A protein surface built mostly from loops, with greasy and charged groups close together, poses two chemical problems at once. A binder has to cover the nonpolar groups closely, and it has to replace the hydrogen bonds that any buried polar group would otherwise make with water. The site considered here, on a DUF35 domain-containing protein from Actinomycetes, was of this kind, and the binder was a nanobody. All structures and outcomes were computed, with each effect on binding judged from the interface of a predicted complex rather than measured.

The target had the sequence: MSAHEFTNTRDRPRLDRDSGRLVGTRCTECGAVSWPGRAVCYRCGQATMAISEFANRGRILSYTTVWVARPGLAPPYTLGQIQLDDDGPLVFGHIRELGDGTRVPVPVRMVVADTDDAVPPFWFEPA

The starting nanobody had the sequence: QVQLQESGGGLVQAGGSLRLSCAASGNIFSRYTMGWYRQAPGKEREFVAAILSSGGTGYADSVKGRFTISRDNAKNTVYLQMNSLKPEDTAVYYCASVQSGYWGQGTQVTVSS

Co-folded model of the target and the binder:
Amino acid sequence: MSAHEFTNTRDRPRLDRDSGRLVGTRCTECGAVSWPGRAVCYRCGQATMAISEFANRGRILSYTTVWVARPGLAPPYTLGQIQLDDDGPLVFGHIRELGDGTRVPVPVRMVVADTDDAVPPFWFEPA
Amino acid sequence: QVQLQESGGGLVQAGGSLRLSCAASGNIFSRYTMGWYRQAPGKEREFVAAILSSGGTGYADSVKGRFTISRDNAKNTVYLQMNSLKPEDTAVYYCASVQSGYWGQGTQVTVSS
């Protein structure tokens, strides 16, 4: 797979299905992370963001059940804040396999959908 | 590796009632949200009702006050009691394990005027 410089353009991969990991950027100067990736570090202002794959495990910090339909997404569904491991980004994402009233934080793993056109293309499940 | 099987559909006069059942196989039932969805010919599938593992429920506005979802965890079964049926309720009704993405094959409900 060809490496591409992450820029503020339309050509920004966000999920590498071969590795099963989210792809974004990490600042080489201060360590700030971004998903989706960015060319300029939001923390220090320098053009020092490098392509990075992130951990595929993390923990749920908060979640809620959504009862409102979205295109391609019938309610109810669970969305939450997931802090990825190894100083990864904070990601808002879909959560499955979580019982109601489960206390946070909850260790999770990322699951990538079997097909390219799935909605959502990935989600998190308790580990 | 979960199978969902709907039953209880049929033909009914407007104003009548039906009770749909969805039997689940496998061991995911008690942990997960179960839901009912419906699709009329030529229309997109729409949400009808869902019941959380905790027992909390949600309904589409078009069915509130007329339909009641319930679950029996001992029988691995979810029910949809449909009262005051209208011709616009005519559709194929699907049971789903929402968080796992499993769907039944559907049961036809036809409401005649």

Residues were numbered sequentially along each chain, without an antibody numbering scheme. Every mutation lay in one of the nanobody's binding loops, CDR1 to CDR3, and each mutant was made from and compared with the best design so far, called the working design. At first this was the starting nanobody, which could not be placed on the target with confidence.

The first mutant combined R to L at position 31 in CDR1 with A to W at position 50 and L to H at position 52 in CDR2, and predicted affinity decreased. Its placement was as uncertain as its parent's, so no contact could explain the loss.

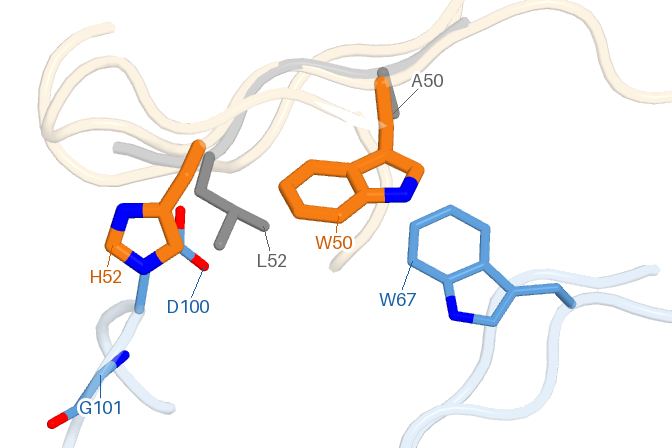
L to H at position 52 and A to W at position 50 near target W67, D100 and G101, with the old binder laid onto the new pose, old side chains gray, new ones orange and target residues blue. These views use one predicted model apiece and draw its polar contacts as dashes; the text goes by what most predictions agree on, which may be fewer bonds.

In CDR3, V to I at position 98 with Q to F at position 99 gave a poorer predicted binder. The loop became more hydrophobic, but the nanobody still found no definite seat on the target.

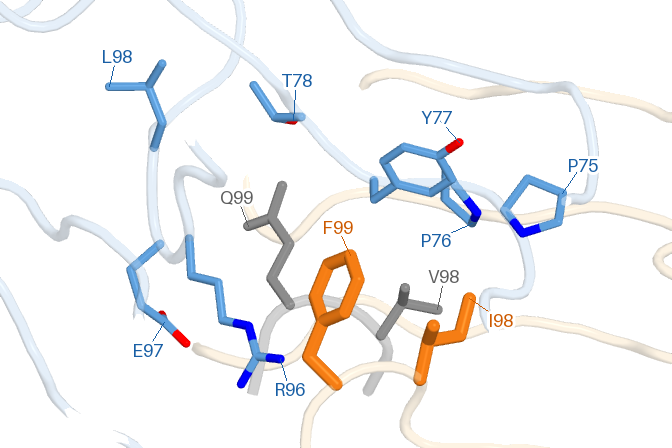
V to I at position 98 and Q to F at position 99, with target P75 to T78 and R96 to L98.

With S to R at position 100 alone, also in CDR3, predicted affinity was lower. A long cationic side chain might pair with a target carboxylate, but there was no reliable model of such a pairing.

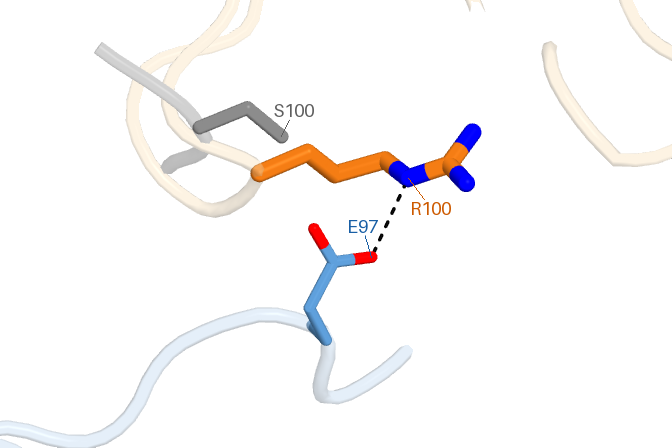
S to R at position 100, beside target E97.

When CDR2 received S to H at position 53 and G to Y at position 58, predicted affinity fell. The binding mode remained unresolved, leaving the cause unknown, and the starting nanobody stayed the working design.

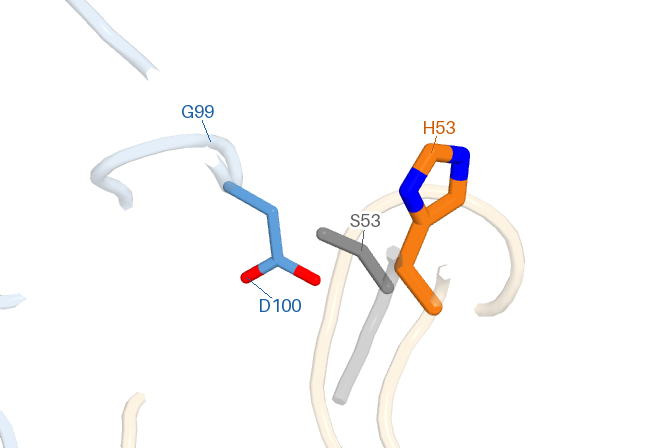
S to H at position 53, with target G99 and D100.

In CDR1, R to S at position 31 and Y to L at position 32 were made together, and predicted affinity rose. The nanobody now took up a definable position, although neither new residue touched the target consistently. Removing one or both large side chains may have let the rest of the binding surface settle, but the contacts did not establish this. The mutant became the working design.

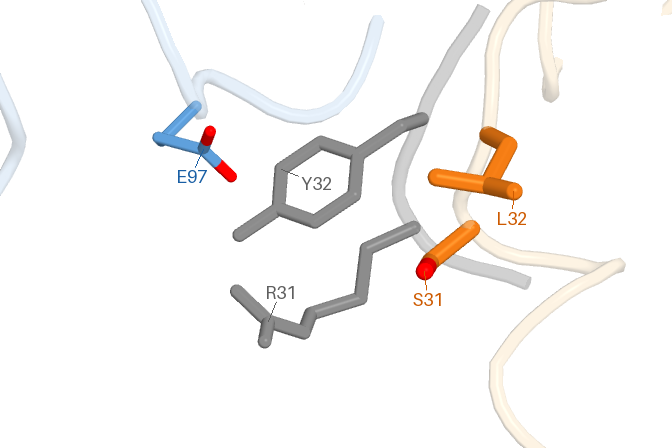
R to S at position 31 and Y to L at position 32, near target E97.

The mutant with T to S at position 33 in CDR1, plus A to L at position 50 and G to W at position 58 in CDR2, was expected to be a much weaker binder. In the working design, binder T33 had rested on target P76, binder A50 on target W67 and P76, and binder G58 had grazed that same tryptophan. The mutant had no dependable placement. Crowding around target W67 by the enlarged side chains was a plausible cause, though the three effects could not be separated.

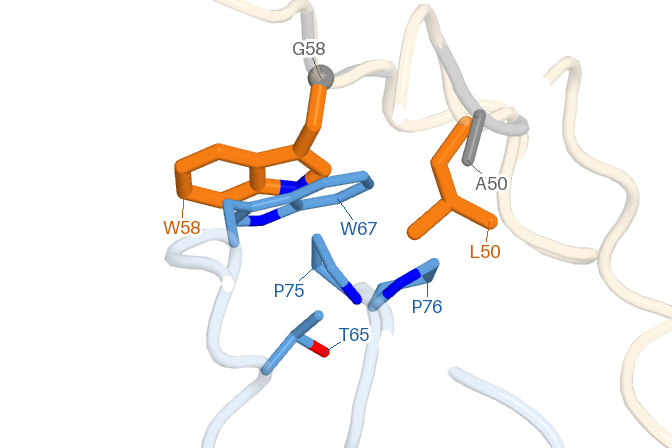
A to L at position 50 and G to W at position 58, overlaid on the earlier design's pose, with target T65, W67, P75 and P76.

After I to T at position 28 and L to F at position 32 in CDR1, with L to M at position 52 in CDR2, predicted affinity increased. Position 28 made no lasting contact in either form, and methionine lay against target W67 and D100 as leucine had. Binder F32, however, now packed against target L98 and G99, where the lack of a glycine side chain can let a flat ring approach the main chain.

The neighbouring contacts also shifted. Binder S31 gained a backbone-to-backbone hydrogen bond with target D100, and binder T33 bonded to that aspartate through both backbone and side chain. In exchange, T33 left target P76 and binder S54 lost its bond to the aspartate. The phenylalanine may have drawn CDR1 against the target loop, but it was not tested alone. All three mutations were carried forward.

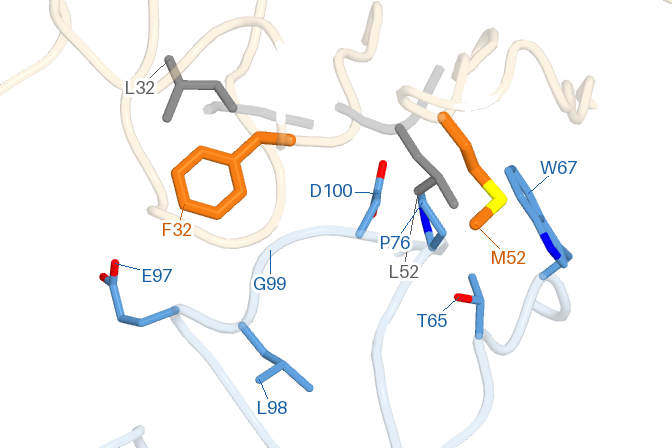
L to F at position 32 and L to M at position 52, with target W67, P76 and E97 to D100.

Pairing S to Y at position 53 in CDR2 with V to F at position 98 in CDR3 made predicted affinity fall sharply. Binder S53 had fitted against target D100, hydrogen bonding through its backbone and hydroxyl, while binder V98 had leaned on target P76. No convincing complex remained, which suggested that at least one of these places lacked room for an aromatic ring.

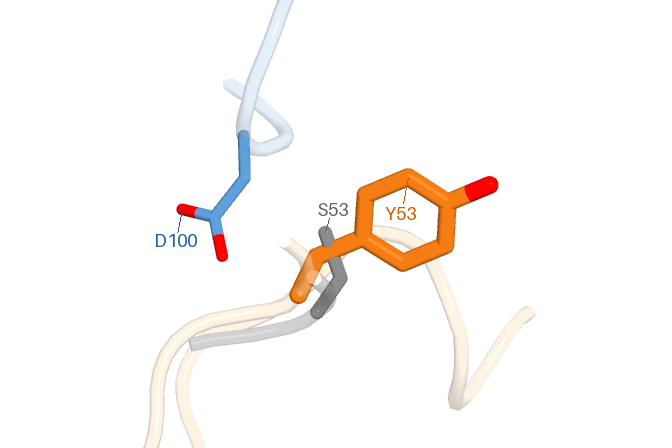
S to Y at position 53, beside target D100.

Within CDR3, Q to L at position 99 and S to E at position 100 produced a far poorer predicted binder. Binder Q99 had paired its backbone with that of target E97 and used its amide to bond to the backbone of target L98 and to target D100. Leucine has no such amide, and the new glutamate put a negative charge where serine had brushed the acidic target E97. Either change could have explained why the mutant lost its defined position.

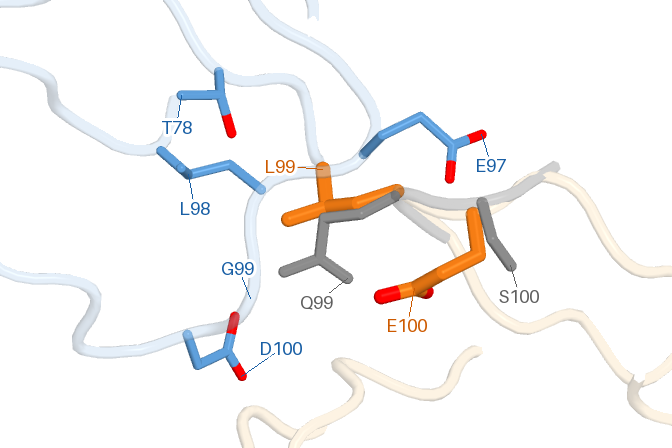
Q to L at position 99 and S to E at position 100, with target T78 and E97 to D100.

For F to L at position 32, S to T at position 53 and G to E at position 58, spanning CDR1 and CDR2, predicted affinity was much lower. These mutations removed the ring covering target L98 and G99, added a methyl branch beside target D100, and brought a charge near target W67. The resulting model was too uncertain to show which mattered most.

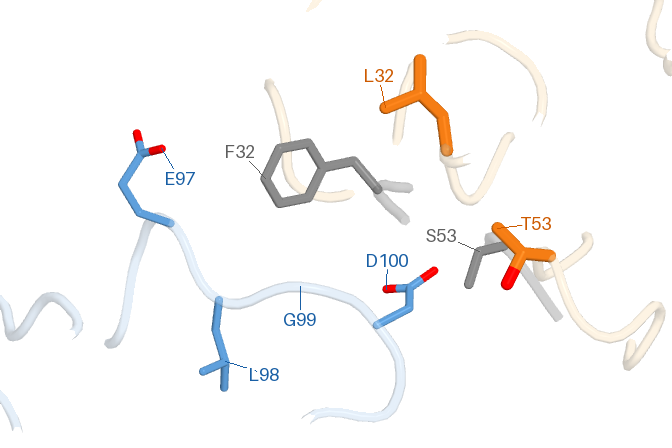
F to L at position 32 and S to T at position 53, with target E97 to D100.

With G to L at position 58 and V to W at position 98, predicted affinity decreased greatly. The glycine in CDR2 had only skimmed target W67, and the valine in CDR3 had sat on target P76. Extra hydrophobic bulk may have obstructed this nonpolar patch, since the nanobody could no longer be positioned reliably.

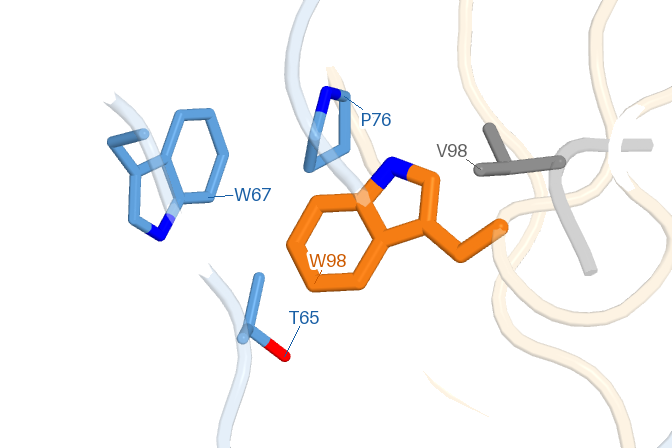
V to W at position 98, with target T65, W67 and P76.

The single mutation G to T at position 56 in CDR2 yielded a better predicted binder. Neither residue made a persistent contact with the target, so the interface offered no direct explanation. Threonine restricts the backbone more than glycine does and may have steadied the loop. The mutation was kept in the working design.

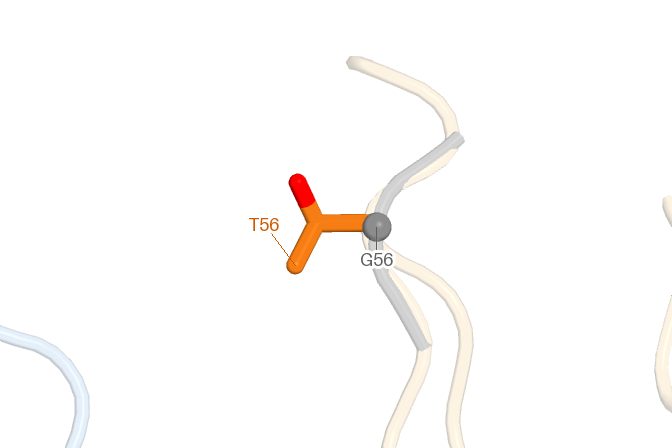
G to T at position 56, with no target residue close enough to be drawn.

Combining S to T at position 31, T to S at position 33 and S to W at position 53 left predicted affinity far lower. Binder positions 31 and 53 kept their backbone bonds to target D100, but position 53 lost its side-chain bond and packing there. Position 33 gave up its bonds to the aspartate and merely brushed target P76. Binder F47 also left that proline, and binder Q99 lost its side-chain bonds to target L98 and D100. New contacts, from binder F32 to target E97 and from binder S54 to the aspartate, apparently could not replace the original network.

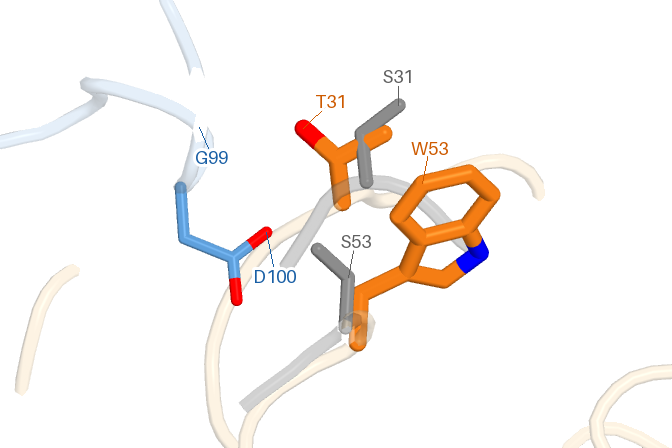
S to T at position 31 and S to W at position 53, with target G99 and D100.

The mutant carrying S to K at position 53 and V to I at position 98 was expected to be a weaker binder. Lysine retained the backbone bond and packing at target D100, but formed no salt bridge to replace the serine hydroxyl's bond. Isoleucine still met target P76, while the binder's framework residue Y37 lost its packing on target A74. Either loss might have contributed.

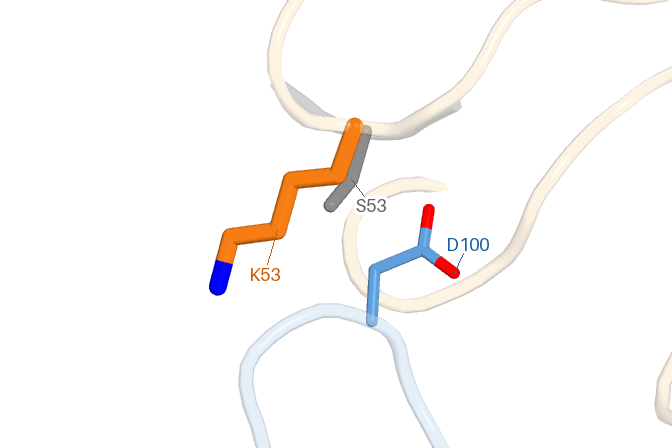
S to K at position 53, beside target D100.

On its own, A to L at position 50 caused predicted affinity to fall steeply. The alanine methyl in CDR2 had nestled against target W67 and P76, and with leucine there was no trustworthy arrangement of the complex. This pointed to a tight space, in keeping with the earlier mutants that included leucine or tryptophan here.

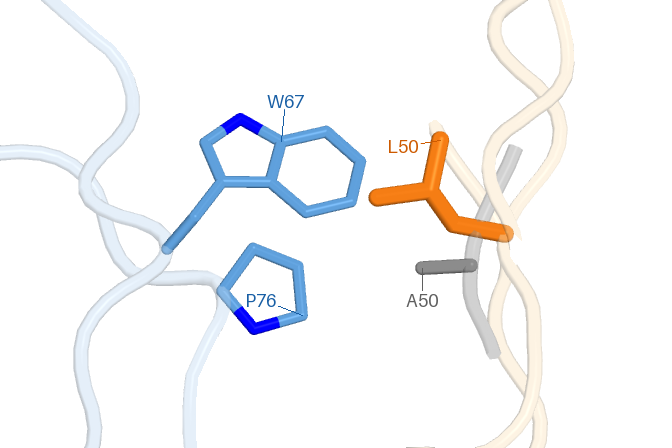
A to L at position 50, with target W67 and P76.

Across all three loops, F to V at position 32, T to R at position 57 and Q to R at position 99 gave a much poorer predicted binder. Valine lost the packing on target L98 and G99 and scarcely reached target D100, while position 57 remained at the edge of target W67. Binder R99 kept the bonds to the backbones of target E97 and L98, added hydrogen bonds to target T65 and T78, and formed a salt bridge with target D100. The missing ring, or the cost of stripping water from arginine, may have outweighed these additions.

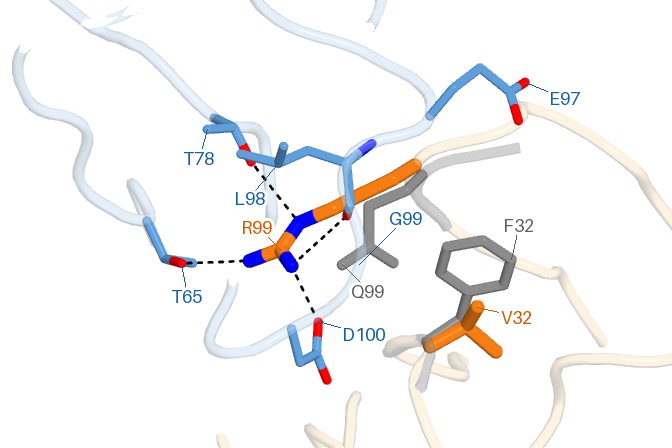
F to V at position 32 and Q to R at position 99, with target T65, T78 and E97 to D100.

The best design overall was therefore the one obtained with G to T at position 56, which differed from the start by T28, S31, F32, M52 and T56. Its predicted affinity was far higher than the starting nanobody's, although its interface was modelled with only moderate confidence.

Its sequence was: QVQLQESGGGLVQAGGSLRLSCAASGNTFSSFTMGWYRQAPGKEREFVAAIMSSGTTGYADSVKGRFTISRDNAKNTVYLQMNSLKPEDTAVYYCASVQSGYWGQGTQVTVSS

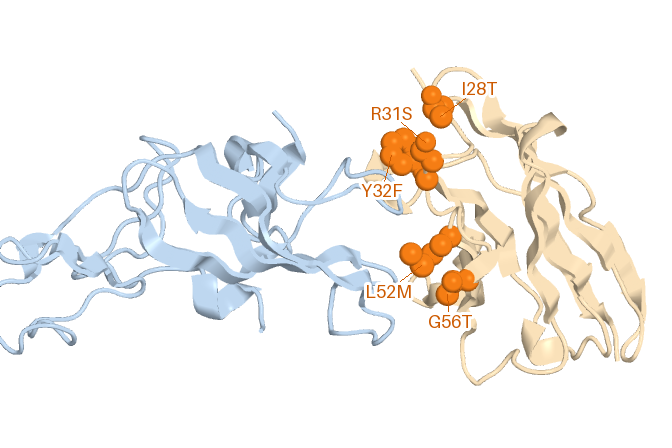
The whole final complex, with the target pale blue, the binder pale orange and the side chains that differ from the start as orange spheres.

On the polar side of the site, the predictions favored a binder that surrounded target D100 with neutral hydrogen-bonding groups: the backbone of binder S31, the small hydroxyl residues T33 and S53, and the amide of Q99. Beside these, they favored phenylalanine at position 32 over target L98 and G99. On the nonpolar side, target W67, A74, P75 and P76 were covered by the binder's framework aromatics Y37 and F47, a flexible M52 and the compact A50 and V98. Threonine was preferred to glycine at position 56, away from the contacts.

The clearest change to avoid was enlarging binder position 50. The predictions also disfavored mutants with larger residues at positions 53, 58 or 98, or with F32, T33 or Q99 replaced, though those mutations were only ever tested in combination.